Q: What are the target and the starting binder?

A: The target is a RelE/ParE family toxin from a type II toxin-antitoxin system of Paratractidigestivibacter sp.: MACKVFESLEARRDLWGTLEYLESVDETGKVVRDLAAGYKAFKQNVEKFPEMYPYSTEPRLCACGCRRARAGKYIVLYKYESGEVKVAHLFHQAQDYAKLV

The starting design is a 66-residue minibinder: VSKYLPWAPSLDYLEAFARLMRLYRRLRKARRRGASPSVIEALVRAIAEVKREIERKRREFERAAR

Folding the sequences together gives this model.
């Protein structure tokens, strides 16, 4: 049985802003392609297995119940609460995302 | 204001960008190989169409986020 997945305004702005940036810097299109494939796989997995991804190792985020998944070179932060998946943020794996949230 | 949205539109946006990046690569390759003006013009038109699609989706999101 699949659970509902929602995306916060912040997460959507993260993703769409990232794509606008990559348009100018991803010469081969590989980063965009890997992100697209990874995000689609994330959706398919988390709908069926919302707890398959580990909690964030950042103490503040872990205390909030944030889990992290990978989509290409990007990290997807989400929560699973009240039977629903809520995608909270997306950022590059090299960023200090604890300061972003 | 935080609110939650269905995420299917984000997949559509992603896929449109993947198509755009492929067209940019095809245009770069065609120019490097000296393709005819008609081939170059077709690729430029295809890119413009995808960019319009992306911009329409962006405007729709901005309206929904208000």
């Amino acid at each position: 049985m699949a659970c509902k997945v929602f995306e916060s305004l912040e997460a959507r702005r993260d993703l769409w802003g990232t794509l606008e940036y990559l348009e100018s810097v991803d010469e081969t299109g590989k980063v965009v392609r890997d992100l697209a494939a990874g995000y689609k796989a994330f959706k398919q997995n988390v709908e069926k297995f919302p707890e398959m991804y580990p909690y964030s190792t950042e103490p503040r985020l872990c205390a909030c119940g944030c889990r992290r998944a990978r989509a290409g070179k990007y990290i997807v932060l989400y929560k699973y609460e009240s039977g629903e998946v809520k995608v909270a943020h997306l950022f590059h794996q090299a960023q200090d995302y604890a300061k972003l949230v | 204001v935080s609110k939650y949205l269905p995420w299917a539109p984000s997949l559509d946006y992603l896929e449109a960008f993947a198509r755009l990046m492929r067209l940019y690569r095809r245009l770069r390759k065609a120019r490097r190989r000296g393709a005819s003006p008609s081939v170059i013009e077709a690729l430029v038109r295809a890119i413009a169409e995808v960019k319009r699609e992306i911009e329409r989706k962006r405007r729709e999101f901005e309206r929904a986020a208000r």

Q: Where do they meet?

A: A short binder strand pairs with the target's strand around E7. The binder's first helix lies along target helices bearing W16, L19, E20, E23, A36, Y39 and K40, while its second reaches L9, R12, W16 and E20. All structures and binding changes here are computed, with none confirmed by measurement.

Q: Is the binder replacement L20E predicted to be favourable or unfavourable for binding?

A: Strongly unfavourable. Binder L20, in the first helix, rests against target E23. Glutamate puts a negative charge beside that acid, and binder Y24 loses its hold on E23 too. Repulsion probably outweighs a new salt bridge from binder E15 to target K40.

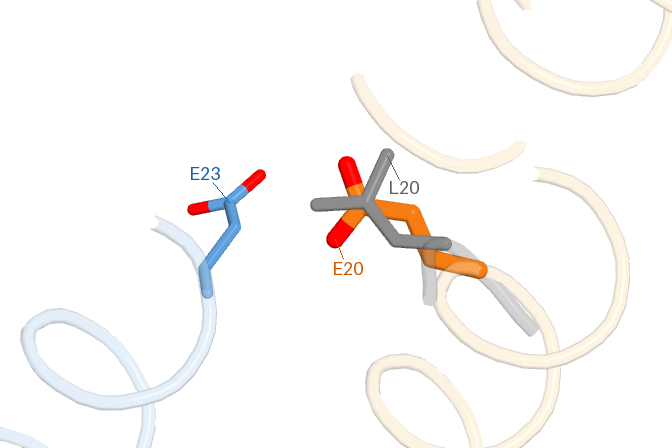
L20E beside target E23, with the old side chain gray, the new one orange and target residues blue. The close-ups each come from a single predicted structure, whose polar contacts are dashed; the text goes by what most predictions agree on, which may be fewer bonds.

Q: How does W7V rate in the predictions: helps, hurts or neutral?

A: It helps greatly, giving a new working design. At the start of the first helix, tryptophan contacts target V5, E7, Y39 and K43. Valine gives up Y39 but adds F6, and binder P9, L11 and K57 gain contacts. The smaller side chain may let the binder settle closer.

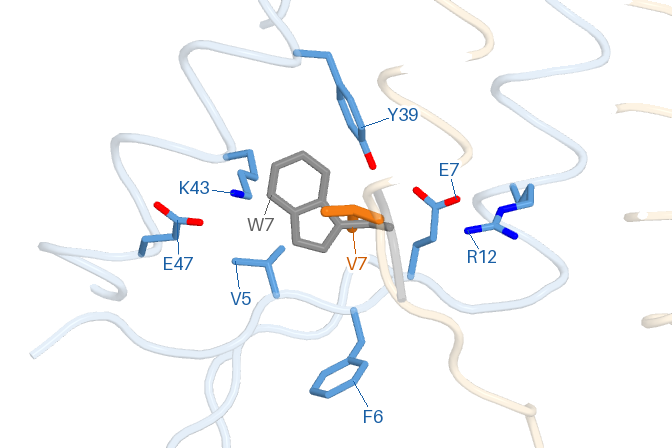
W7V among target V5, F6, E7, Y39 and K43.

Q: How does R58W affect the computed favourability of binding?

A: It drops sharply. Binder R58, on the second helix, forms a salt bridge with target E20. Tryptophan lies against target R12 instead, and binder S2, K3 and P9 lose contacts. Losing the charge pair is a likely cause.

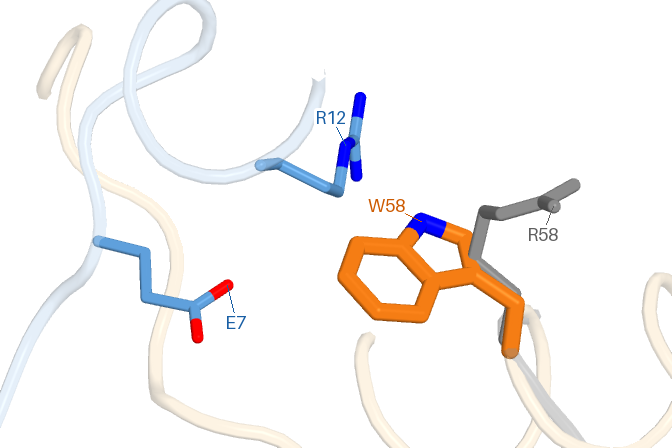
R58W near target E7 and R12, with the old binder laid onto the new pose.

Q: Is F17Y expected to make a worse binder than the working design?

A: No, it should bind about the same. Either ring, midway along the first helix, sits against target L19, E20 and E23. The added hydroxyl finds no hydrogen bond across the interface, and F17 stays.

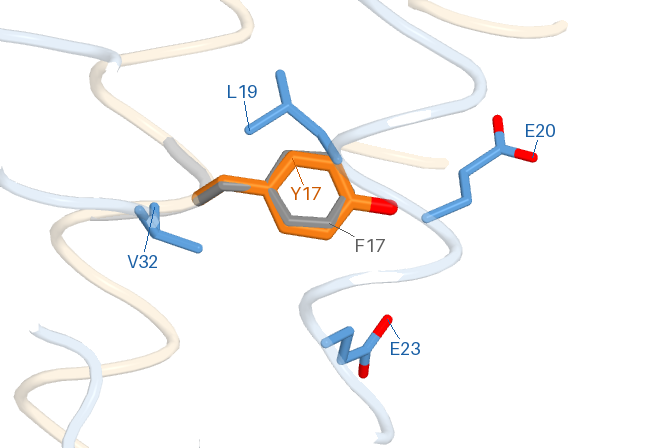
F17Y with target L19, E20, E23 and V32.

Q: Is Y24K favourable in the model?

A: Unfavourable. Binder Y24 lies against target E23 and hydrogen-bonds to it. Lysine offers a salt bridge and a backbone hydrogen bond there, but binder S10 loses its bonds to target E7 and R12. Charge pairing apparently cannot make up for the ring's fit and those distant losses.

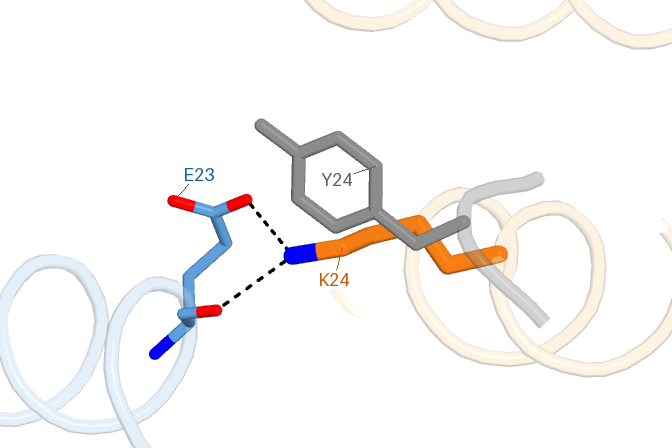
Y24K next to target E23.

Q: Does A18E help or hurt predicted binding?

A: It helps, and joins W7V in the working design. Binder A18, in the first helix, only grazes target V32. Glutamate reaches target A36 and forms a salt bridge with K40. The longer reach, the charge or both could be responsible.

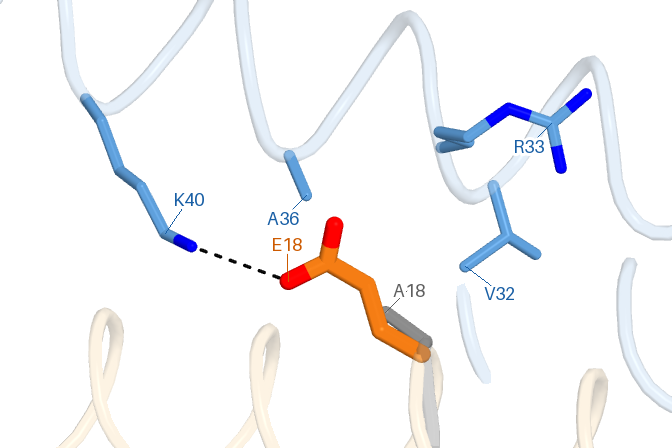
A18E with target V32, R33, A36 and K40.

Q: With E18 in place, what does R58W do to computed favourability?

A: It falls steeply again. Tryptophan now touches target W16 as well as R12, but the salt bridge to E20 goes, as does binder Y13's hydrogen bond to that acid. Extra aromatic contact seems a poor exchange for pairing with E20.

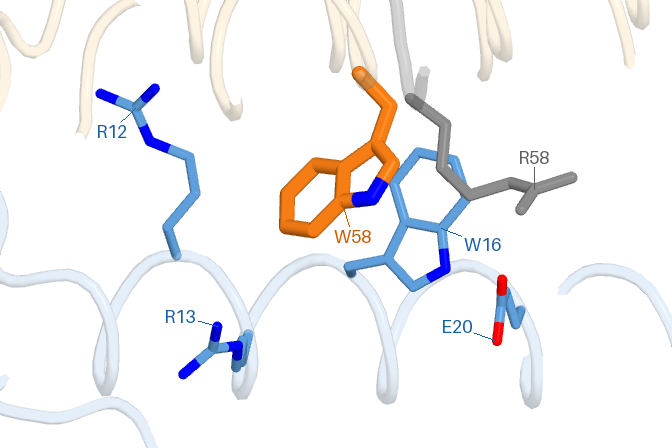
R58W with target R12, R13, W16 and E20.

Q: Does P9A leave a worse binder, by prediction?

A: No, about the same. Binder P9, early in the first helix, leans on target R12, whereas alanine merely brushes R12 and W16. That contact appears dispensable, though the working design keeps proline.

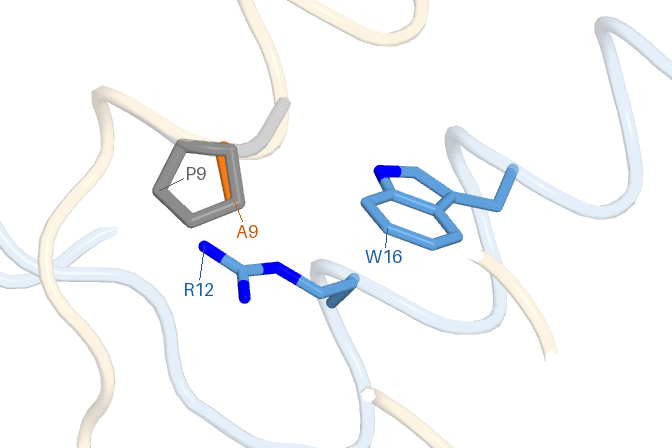
P9A near target R12 and W16.

Q: Is L5V predicted to be favourable or unfavourable?

A: Neither; it looks neutral, and L5 remains. Both residues hydrogen-bond through the binder strand's backbone to target E7 and contact L9 and R12. Valine suits a strand and preserves this pairing, so little changes.

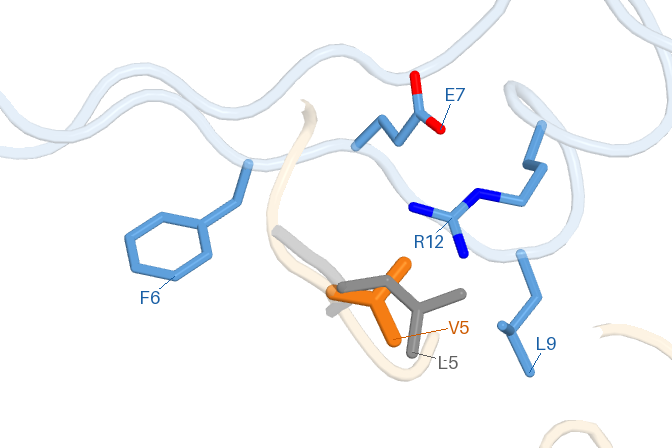
L5V alongside target F6, E7, L9 and R12.

Q: What is the predicted rating for F61L?

A: It hurts. Binder F61, on the second helix, spans target L9, R12, R13 and W16. Leucine holds only R12 and W16. The broad ring probably covers this patch, including the arginines' hydrocarbon stems, more completely.

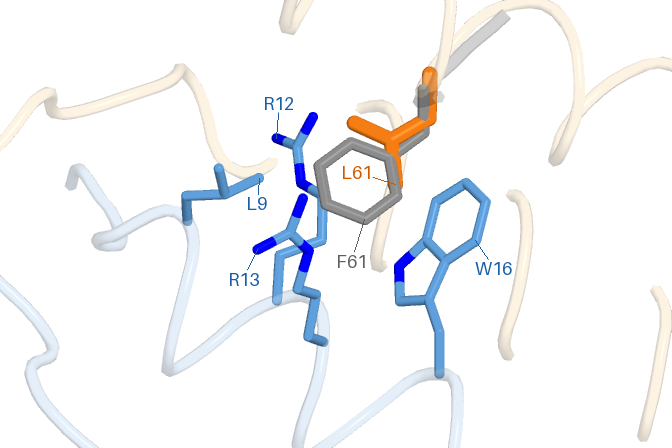
F61L against target L9, R12, R13 and W16.

Q: How does modelled favourability respond to Y4W?

A: It is essentially unaffected. Binder Y4, on the strand, lies over target F6, S8 and K86. Tryptophan keeps these and adds E7, but tyrosine seems to cover enough already, and is retained.

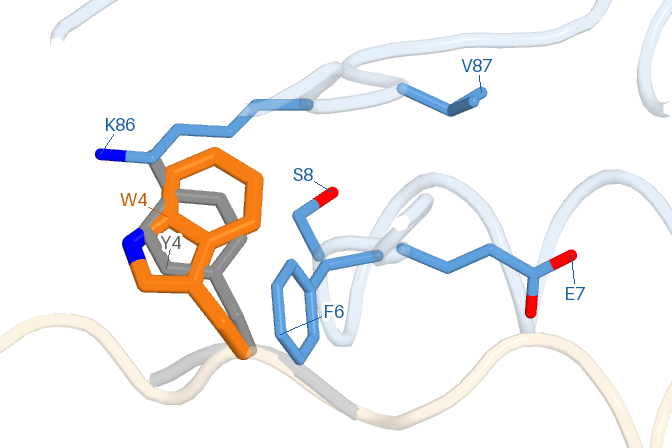
Y4W with target F6, E7, S8 and K86.

Q: Should R28N bind worse than the working design?

A: No, it is predicted to bind similarly. Binder R28, late in the first helix, hydrogen-bonds to the backbone of target E27 in a loop. The shorter asparagine makes no lasting contact, suggesting that this peripheral bond contributes little. R28 stays.

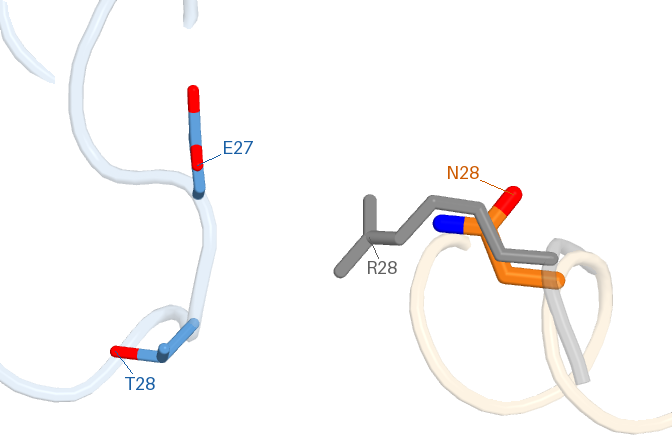
R28N near target E27 and T28.

Q: Do the predictions find R25A favourable?

A: It looks neutral and is not kept. Binder R25 hydrogen-bonds to the backbone of target T28 but also sits near the positive R33. Alanine removes both the bond and the repulsion, which may cancel or may each be minor.

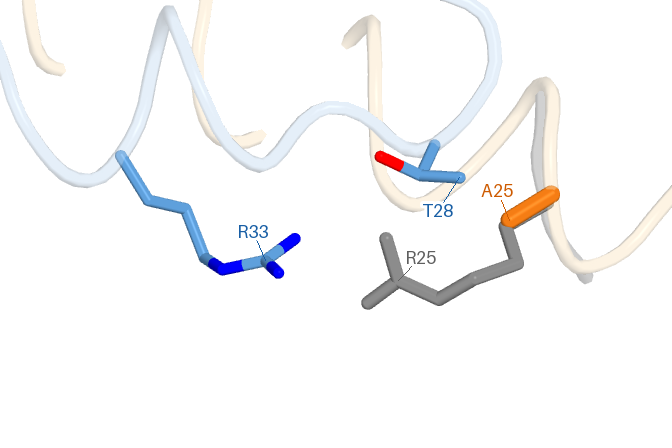
R25A near target T28 and R33.

Q: Is E18M modelled to help, hurt or be neutral?

A: Neutral, so E18 stays. Methionine loses the salt bridge to target K40, keeps contact with A36 and adds R33. Charge is therefore apparently optional: both long side chains reach A36, which alanine does not.

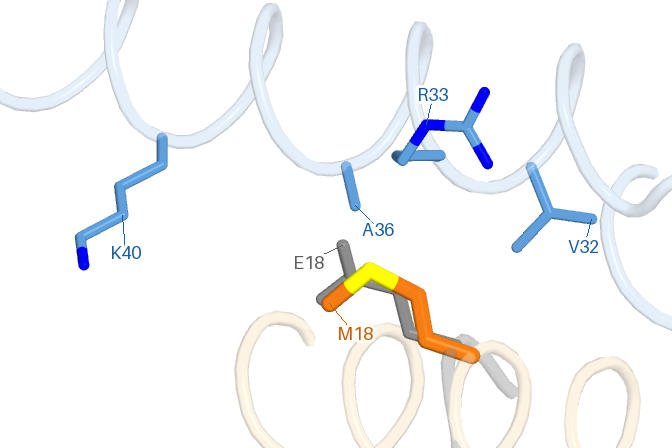
E18M with target V32, R33, A36 and K40.

Q: What happens to predicted favourability with Y24M?

A: It goes down a long way. Methionine hardly reaches target E23 and cannot replace tyrosine's hydrogen bond. Lysine, which keeps polar contact, fares less badly, so this position seems to want a hydrogen-bond donor as well as a snug fit.

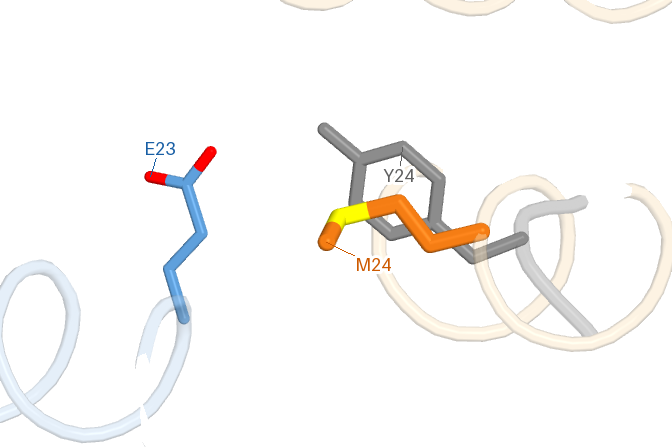
Y24M next to target E23.

Q: Is the binder computed to be worse after R28P?

A: No, it comes out about level. The hydrogen bond to target E27 disappears, while binder R25 settles against T28. Proline often disturbs helices, yet here it is tolerated much like asparagine. The working design is unchanged.

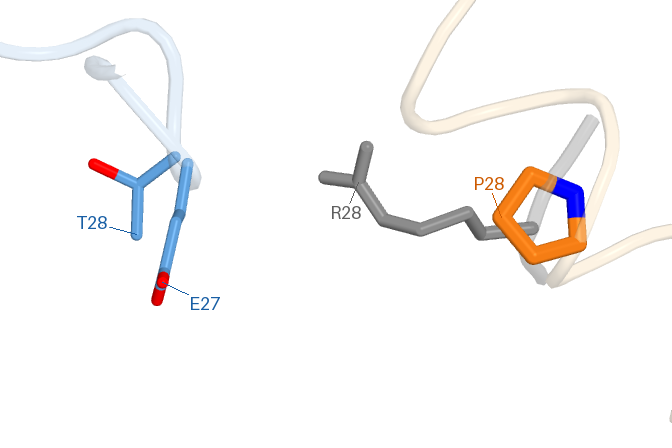
R28P near target E27 and T28.

Q: Is L11N expected to be favourable or unfavourable?

A: Very unfavourable. Binder L11, in the first helix, nestles against target K40 and K43. Asparagine still touches K40 and hydrogen-bonds to K43, but binder Y4, L5 and P6 each lose contact with part of the target. Leucine probably suits the lysines' nonpolar stems and helps seat the nearby strand.

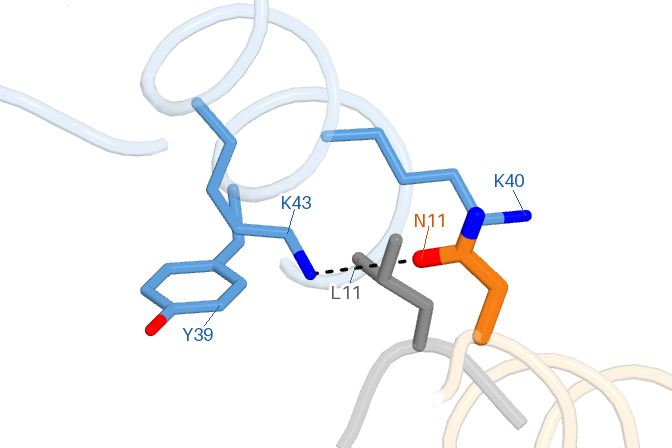
L11N with target Y39, K40 and K43.

Q: How does the model rate V7I?

A: Neutral, and V7 remains. Isoleucine keeps valine's contacts with target E7 and K43, touches V5 and Y39, and makes a backbone hydrogen bond to V5. Since tryptophan also touches those residues, compact, branched shape may matter more than added contact.

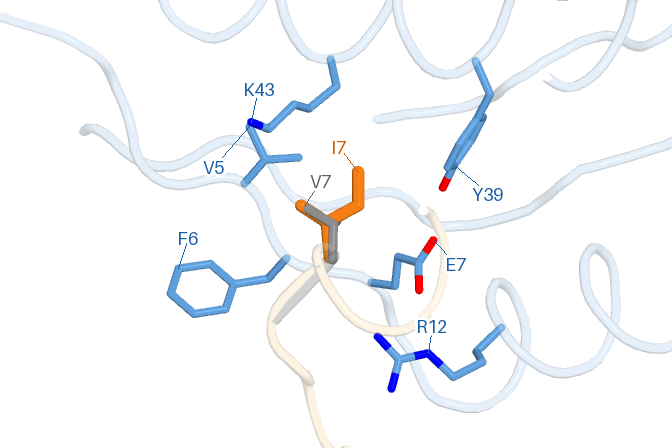
V7I among target V5, E7, Y39 and K43.

Q: How is computed favourability affected by R58K?

A: It barely moves, and R58 stays. Lysine preserves the salt bridge with target E20 and also rests against it. Set beside tryptophan, this suggests that positive charge is what counts here.

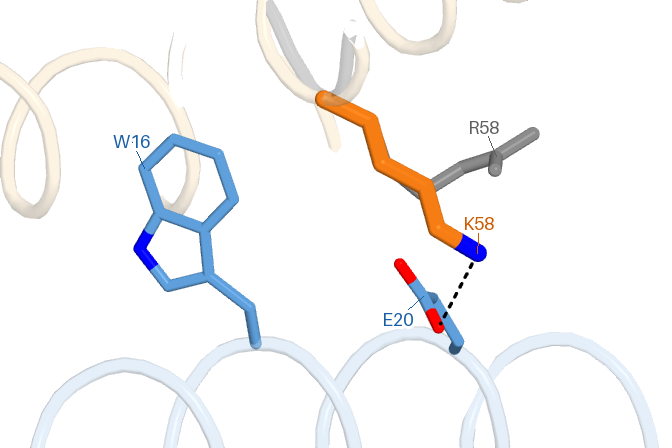
R58K with target W16 and E20.

Q: Which design is best overall?

A: The one carrying W7V and A18E, predicted to bind far better than the start, with a confidently modelled interface: VSKYLPVAPSLDYLEAFERLMRLYRRLRKARRRGASPSVIEALVRAIAEVKREIERKRREFERAAR

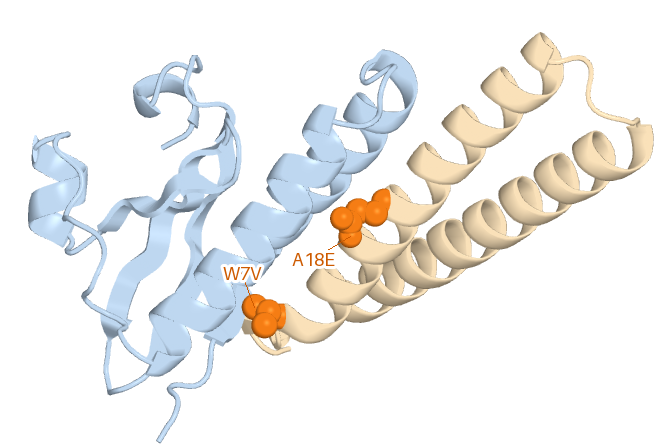
The final complex, with the target pale blue, the binder pale orange and side chains that differ from the start as orange spheres.

Q: What does this target want from a binder?

A: The predictions favor a compact, branched residue at binder position 7, leucine at 11 against target K40 and K43, and a long side chain at 18 reaching target A36. They favor tyrosine at 24 for target E23, arginine or lysine at 58 for target E20, and phenylalanine at 61 over target L9, R12, R13 and W16.

The strand pairing with target E7 and binder S10, Y13, L14 and M21 also line the modelled interface, though no replacement tests them directly. Binder positions 4, 5 and 17 accept similar residues, while 9, 25 and 28 appear forgiving.

The changes to avoid, by these predictions, are tryptophan at binder 7 or 58, asparagine at 11, lysine or methionine at 24, leucine at 61, and an acid at 20 facing target E23.